# Minibinder interface on a DUF1798 family protein

A phenylalanine on a loop, with a tyrosine beside it, marks this site on the target, a DUF1798 family protein from Bacillaceae. The neighbouring helices present a mix of charged and hydrophobic side chains.

Target sequence: MTENHQLMEYTTKLLEAVEYALDTFYKVKESGVDKDFYEIVRPFANQIKELNDKWKEMATEWVQKSKPDYLNKIQINTAADHIEIISIQAFFTQTSKKRFLDSAKSVKYILQTLLDALKNETK

Starting design, a 66-residue minibinder: SLFEELERIHAELARGDTSDARFYAFMLGPALGQARKKGPAYAAGITSEEIELLREVIREWIRRSQ

This is the structural model for those sequences.
């Protein structure tokens, strides 16, 4: 029970982080001004890495135990890789819009799918 | 120099085959890019503690690649 509650919490926090990154990406593209590395990028990316590493461990373990037909370890690893990348790339004007939005969409799908599965298990 | 040391660390991280090596290479690249624009003193925002972390990430990567 505590394990699934923690995983739900971390999954929700990562969804919020992806939404923040999306909002930031659009604002940076509109302004044409990169964010400062020390004041903005490093604190956010480090915070997300800590959260993401714990999420990846918990989500991988859940998939191994629950063996759902719709989520596997490869998808969890892919989402974790994309989360790391978008948590940095969101802040720079030179980031490709297509690649960034495709990665964010993929991550959101995986995170939402896991969150829905966890909610069904916990009622 | 600090900037030259960080460039070497970045190059080693970029060759790394671990998740941590890739993440820190992805982080250090933009930091060095801004230091090139603003001047090498900008790189001083990377602390000695952070440099030791990066070296440990490199040592772990090398250890795993043996």
């Amino acid at each position: 029970m505590t394990e699934n509650h923690q995983l739900m919490e971390y999954t929700t926090k990562l969804l919020e982080a992806v939404e923040y990154a999306l909002d930031t990406f659009y604002k940076v593209k509109e302004s044409g001004v990169d964010k400062d590395f020390y004041e903005i990028v490093r604190p956010f990316a480090n915070q997300i890495k800590e959260l993401n590493d714990k999420w990846k461990e918990m989500a991988t373990e859940w998939v191994q135990k629950s063996k759902p037909d719709y989520l596997n370890k490869i998808q969890i690893n892919t989402a974790a890789d994309h989360i790391e990348i978008i948590s940095i790339q969101a802040f720079f004007t030179q980031t490709s819009k297509k690649r960034f939005l495709d990665s964010a969409k993929s991550v959101k799908y995986i995170l939402q799918t896991l969150l829905d599965a966890l909610k069904n298990e916990t009622k | 120099s600090l900037f030259e040391e960080l460039e070497r660390i970045h190059a080693e991280l970029a060759r790394g085959d671990t998740s941590d090596a890739r993440f820190y290479a992805f982080m250090l690249g933009p930091a060095l890019g801004q230091a090139r624009k603003k001047g090498p003193a900008y790189a001083a925002g990377i602390t000695s503690e952070e440099i030791e972390l990066l070296r440990e990430v490199i040592r772990e990567w090398i250890r795993r690649s043996q």

All structures and outcomes here are computational predictions, and none is an experimental measurement. Each mutant is made from the best design so far, called the incumbent, and compared with it. Substitutions are always in the binder.

The loop's aromatic pair is target Phe37 and Tyr38. Binder helix 2 runs across the target helices to this loop, helix 3 lies against the loop, and helix 4 meets target Arg42.

## The charged residues, the aromatic loop and the scaffold

Asp20Arg/Ala31Tyr/Gly45Glu alters separate parts of the site. Binder Asp20 forms a salt bridge with target Lys49 near the like-charged Asp53, Ala31 rests on target Phe37, and the Gly45 backbone hydrogen-bonds to target Arg42. The mutant ranks far worse, with no reliable placement on the target. Charge reversal beside Lys49 or crowding where small residues sat could be responsible, but the effects cannot be separated.

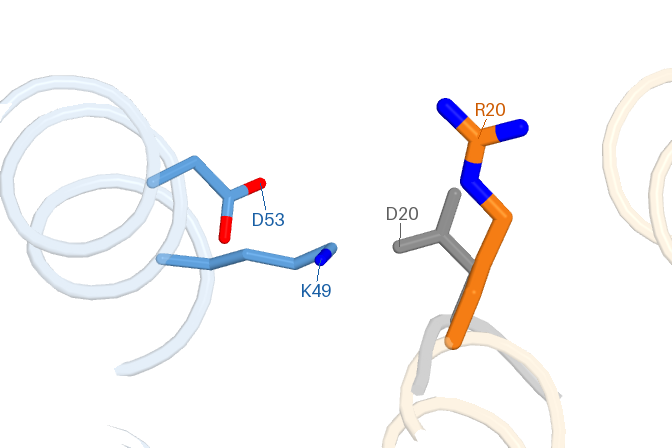
Asp20Arg overlaid on the incumbent's pose, with the old side chain in gray, the new one in orange, and target Lys49 and Asp53 in blue. The close-ups each come from a single predicted structure, whose polar contacts are dashed; some don't hold up in repeat predictions, and the text doesn't count them.

Tyr42Asn replaces a helix 3 residue that hydrogen-bonds to target Asp36 and the Phe37 backbone, and meets target Tyr38 through both packing and a backbone hydrogen bond. Binding is predicted to be much weaker. No trustworthy complex emerges, probably because asparagine is too short to span the loop and lacks the ring's packing surface.

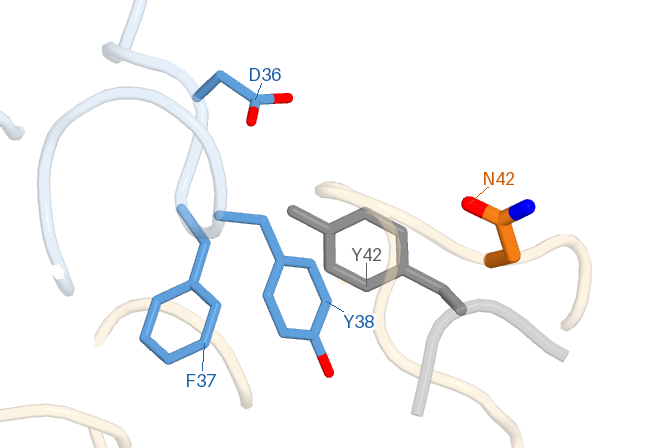
Tyr42Asn beside target Asp36, Phe37 and Tyr38.

In Phe23Tyr/Gly45Ala/Glu50Gln, the original Phe23 sits among target Ala45, Lys49, Glu84 and Ile88, while binder Gly45 and Glu50 both engage target Arg42. This combination underperforms heavily in silico, and its pose is uncertain. An added hydroxyl, a less flexible backbone and a lost charge are all possible causes.

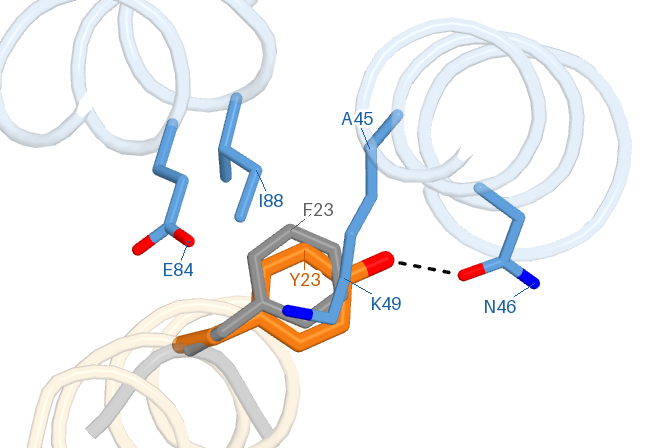
Phe23Tyr among target Ala45, Asn46, Lys49, Glu84 and Ile88.

His10Arg changes a helix 1 residue that has no consistent contact with the target. It ranks far below the incumbent and cannot be placed with confidence. Interface contacts do not explain this, though an effect on the binder's own fold is possible.

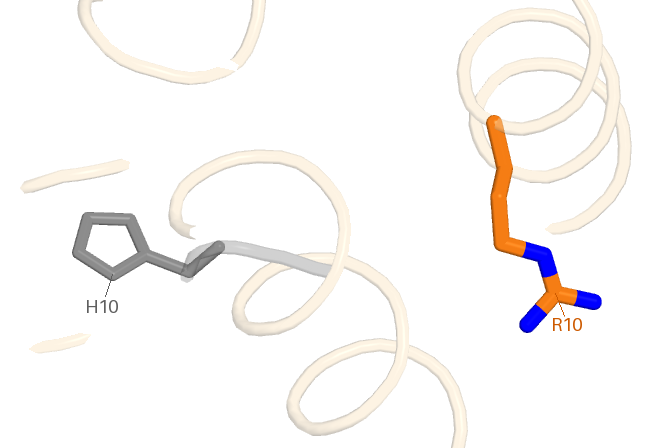
His10Arg overlaid on the incumbent's pose, with no target residue near enough to show.

Glu50His swaps the helix 4 glutamate that lies along target Arg42 and forms a salt bridge with it. The mutant is predicted to bind far more weakly. Its contacts cannot be read reliably, but a mostly neutral histidine would give up the charge pairing, which suggests that Arg42 needs an acidic partner.

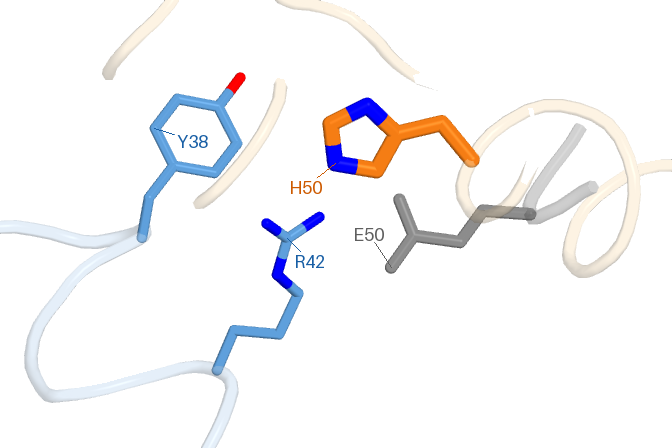
Glu50His overlaid on the incumbent's pose, near target Tyr38 and Arg42.

## The middle of helix 2

Phe26Met, still on the starting design, exchanges a ring that leans on target Ile85 for a flexible chain. It outperforms the incumbent in silico and is carried forward. Met26 reaches target Glu84 and Ile88 as well as Ile85, and may settle more easily into a space that is awkward for a rigid ring.

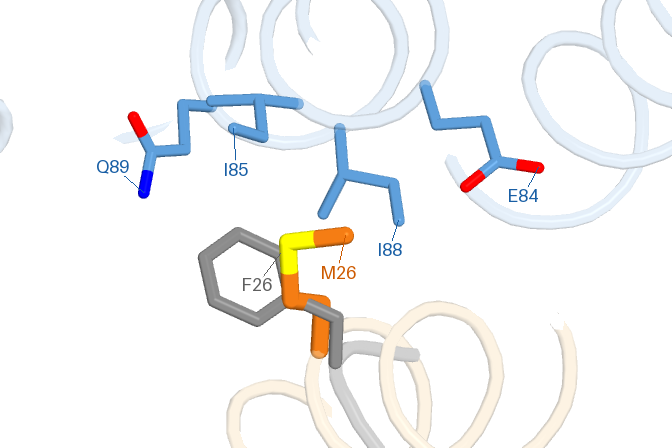
Phe26Met with target Glu84, Ile85, Ile88 and Gln89.

Met27Trp enlarges a side chain that touches target Phe37, Arg42, Ala45 and Ile88. Predicted binding is much tighter, and this mutant becomes the incumbent. Trp27 keeps the Phe37 and Arg42 contacts and adds a hydrogen bond to target Asn46. The Ala45 and Ile88 contacts drop out, as does a salt bridge from binder Arg22 to target Asp81. The indole likely suits this partly polar patch by combining a broad face with a hydrogen-bond donor.

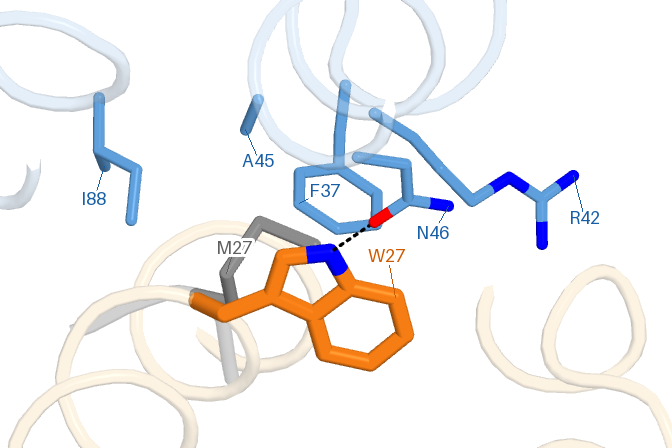
Met27Trp among target Phe37, Arg42, Ala45, Asn46 and Ile88.

Met26Thr shortens the methionine, which now lies against target Glu84 and Ile85. The ranking hardly moves, so Met26 stays. Thr26 and binder Trp27 both contact target Ile88, and the bridge from binder Arg22 to target Asp81 returns, perhaps offsetting the lost packing.

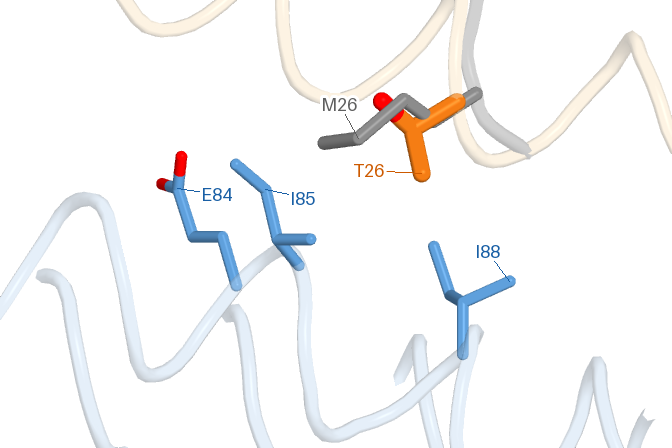
Met26Thr facing target Glu84, Ile85 and Ile88.

## Around the target loop and the Lys49 patch

Ala44Asn puts an amide at a helix 3 position that only grazes target Tyr38. It ranks level with the incumbent and is not kept. Asn44 makes equally little contact, so the position probably contributes little to the interface.

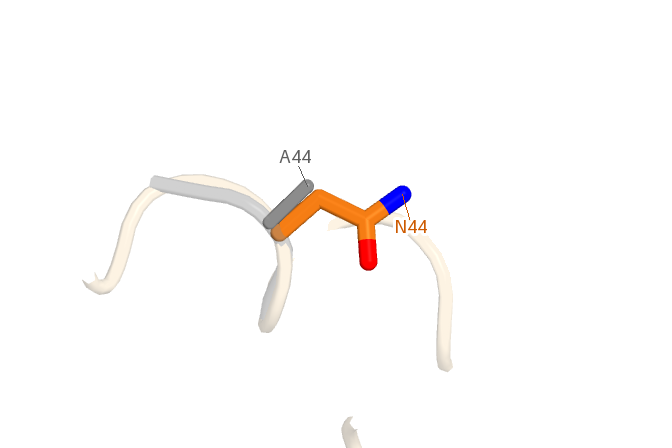
Ala44Asn, with no target residue close enough to draw.

Trp27Ile/Ala31Gly/Tyr42Lys changes residues that all meet target Phe37. Trp27 also engages target Arg42 and Asn46, and Tyr42 engages target Asp36 and Tyr38. In silico the mutant underperforms by a wide margin, leaving no dependable pose. Stripping so much packing surface from around the loop is a plausible cause, although no single substitution can be blamed.

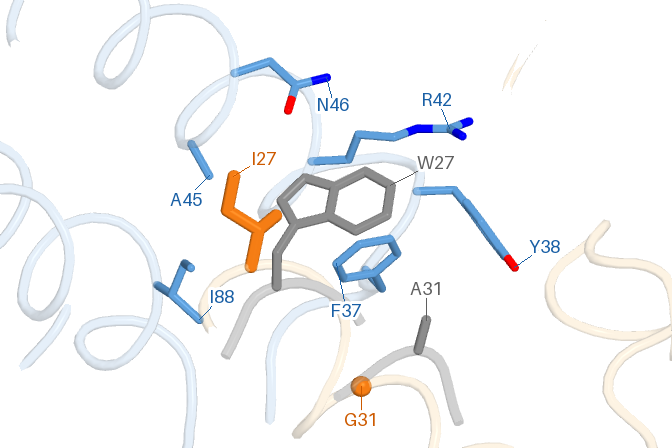
Trp27Ile and Ala31Gly overlaid on the incumbent's pose, with target Phe37, Tyr38, Arg42, Ala45, Asn46 and Ile88.

Phe23Gln places a neutral polar side chain where the ring contacts target Ala45, Lys49, Glu84 and Ile88. Much weaker binding is predicted. Gln23 hydrogen-bonds to Lys49 and touches Glu84 but leaves Ala45 and Ile88, while binder Asp20 loses its salt bridge to Lys49. The new hydrogen bond apparently cannot repay those losses.

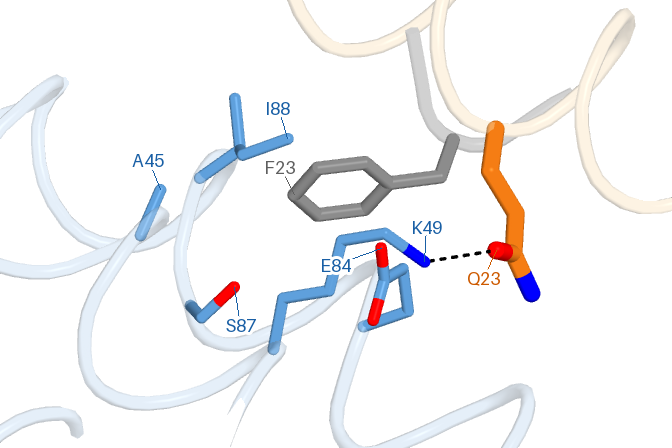
Phe23Gln with target Ala45, Lys49, Glu84, Ser87 and Ile88.

Lys38Tyr replaces the helix 2 lysine that pairs with target Asp36. Predicted binding is essentially unchanged, and the lysine is retained. The new tyrosine finds no lasting target contact, so the salt bridge appears dispensable, as solvent-exposed ones often are.

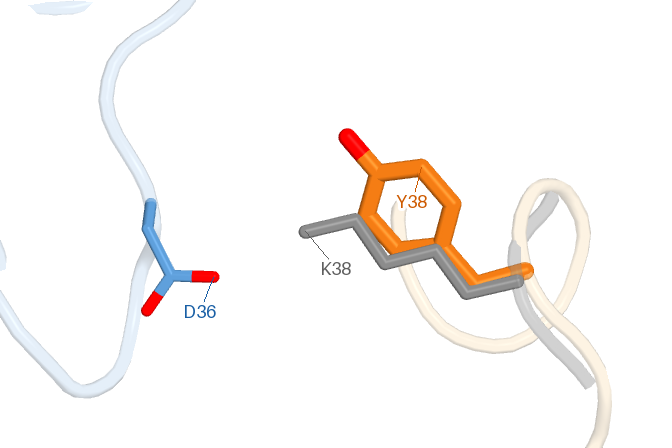
Lys38Tyr near target Asp36.

Met26Ala trims the side chain against target Glu84 and Ile85 to a methyl group. The mutant ties with the incumbent, which stays in place. Ala26 only brushes target Ile85 and Ile88, and binder Arg22 again pairs with target Asp81. Since alanine and threonine both match methionine, the earlier gain may owe more to removing phenylalanine than to methionine's own contacts.

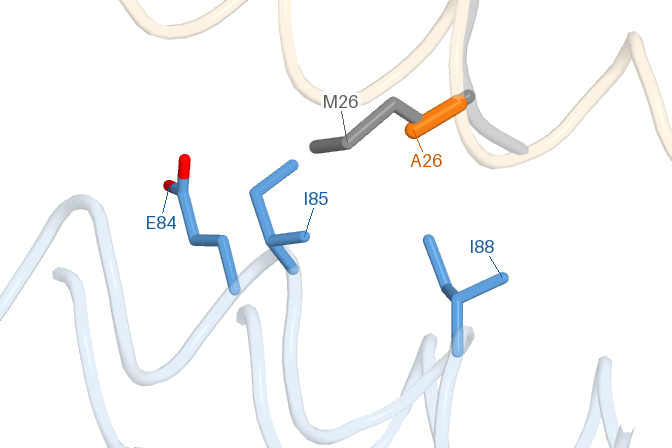
Met26Ala opposite target Glu84, Ile85 and Ile88.

Gly45Phe adds a ring to the helix 3 residue whose backbone hydrogen-bonds to target Arg42. It ranks worse. That bond survives and Phe45 lies against target Tyr38, but binder Tyr42 loses its hydrogen bond to target Asp36, and binder Gln34 loses its bond to the target Lys35 backbone. The added bulk seems to shift the binder's seating on the loop.

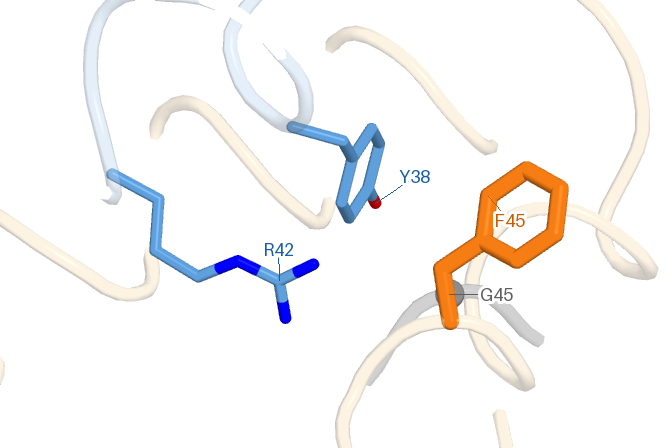
Gly45Phe next to target Tyr38 and Arg42.

Pro30Ala/Ala44Asn/Trp61Ala involves a helix 2 proline resting on target Phe92, the alanine that skims target Tyr38, and a helix 4 tryptophan with no regular target contact. The mutant is predicted to bind more tightly, and all three substitutions are carried forward. Ala30 touches target Phe37 as well as Phe92, binder Gln34 gains packing against target Asp36 and Phe92, and binder Arg22 bridges to target Asp81. Removing a proline may let helix 2 sit more closely, and Ala44Asn alone is neutral, but neither Pro30Ala nor Trp61Ala is tested separately.

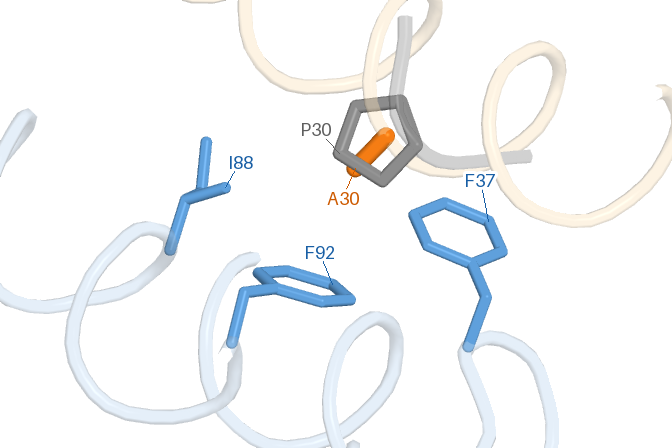
Pro30Ala with target Phe37, Ile88 and Phe92.

Phe23Asn/Tyr42His/Ile46Glu spans the site. Phe23 fills the patch around target Lys49, Tyr42 holds the target loop from Asp36 to Tyr38, and Ile46, in a binder loop, contacts target Tyr38. The result ranks far worse and has no well-defined binding mode. Smaller or more polar side chains probably remove packing in both regions, in unknown proportions.

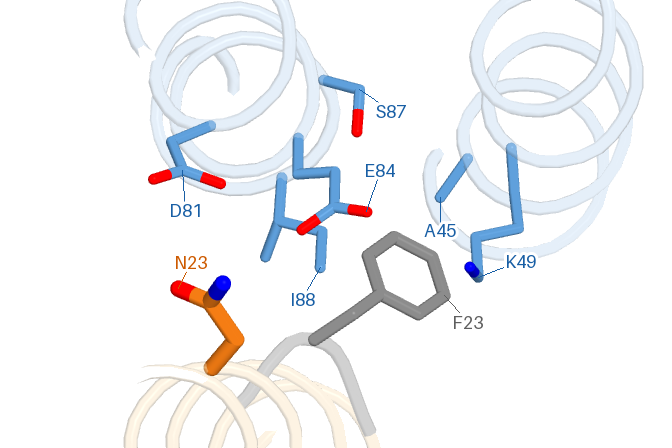
Phe23Asn overlaid on the incumbent's pose, with target Ala45, Lys49, Asp81, Glu84, Ser87 and Ile88.

Phe23Arg brings a positive charge to the ring's place among target Ala45, Lys49, Glu84 and Ile88. It performs about as well as the incumbent in silico, and Phe23 is kept. Arg23 lies along Lys49 and Glu84, forms a salt bridge with Glu84 and hydrogen-bonds to the Ala45 backbone. Binder Trp27 picks up target Ile88, and binder Ser19 bonds to target Asp81. Arginine's reach and charge may compensate for the ring in a way that glutamine cannot.

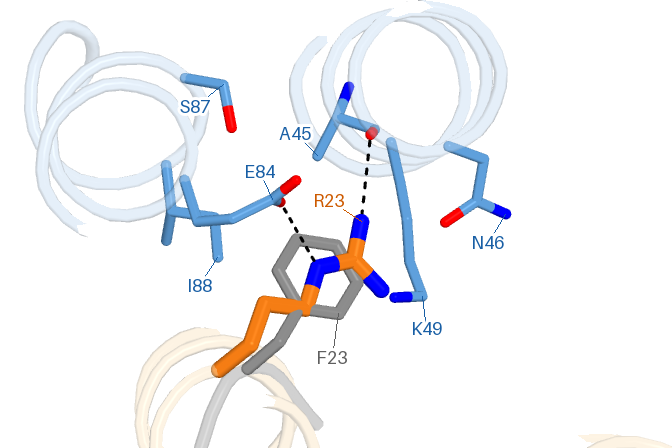
Phe23Arg among target Ala45, Asn46, Lys49, Glu84, Ser87 and Ile88.

## The whole interface

The best design overall is Phe26Met/Met27Trp/Pro30Ala/Ala44Asn/Trp61Ala. It ranks far better than the starting design, and its interface is predicted with confidence.

Final sequence: SLFEELERIHAELARGDTSDARFYAMWLGAALGQARKKGPAYANGITSEEIELLREVIREAIRRSQ

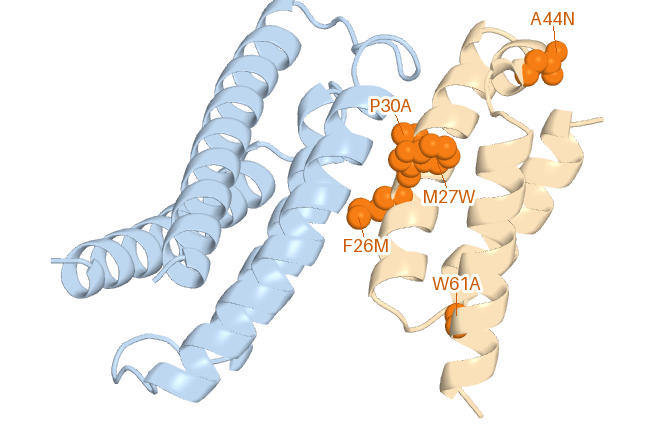
The final complex, with the target in pale blue, the binder in pale orange and the side chains that differ from the start as orange spheres.

The predictions favor a binder anchored by Trp27, against target Phe37, Arg42 and Asn46, and by Tyr42, along the target loop. They also favor Glu50 as an acidic partner for target Arg42. Binder position 23 calls for a large side chain, either phenylalanine to fill the patch or arginine to pair with target Glu84.

Elsewhere on the binder, methionine is preferred over phenylalanine at 26, where threonine and alanine do as well as methionine. Alanine at 30 is favored only as part of a combination, and positions 38 and 44 tolerate the substitutions tried. The changes to avoid on predicted grounds are glutamine at 23, asparagine at 42, a bulky ring at 45, histidine at 50 and, despite its lack of a direct contact in the starting design, the replacement of His10 with arginine.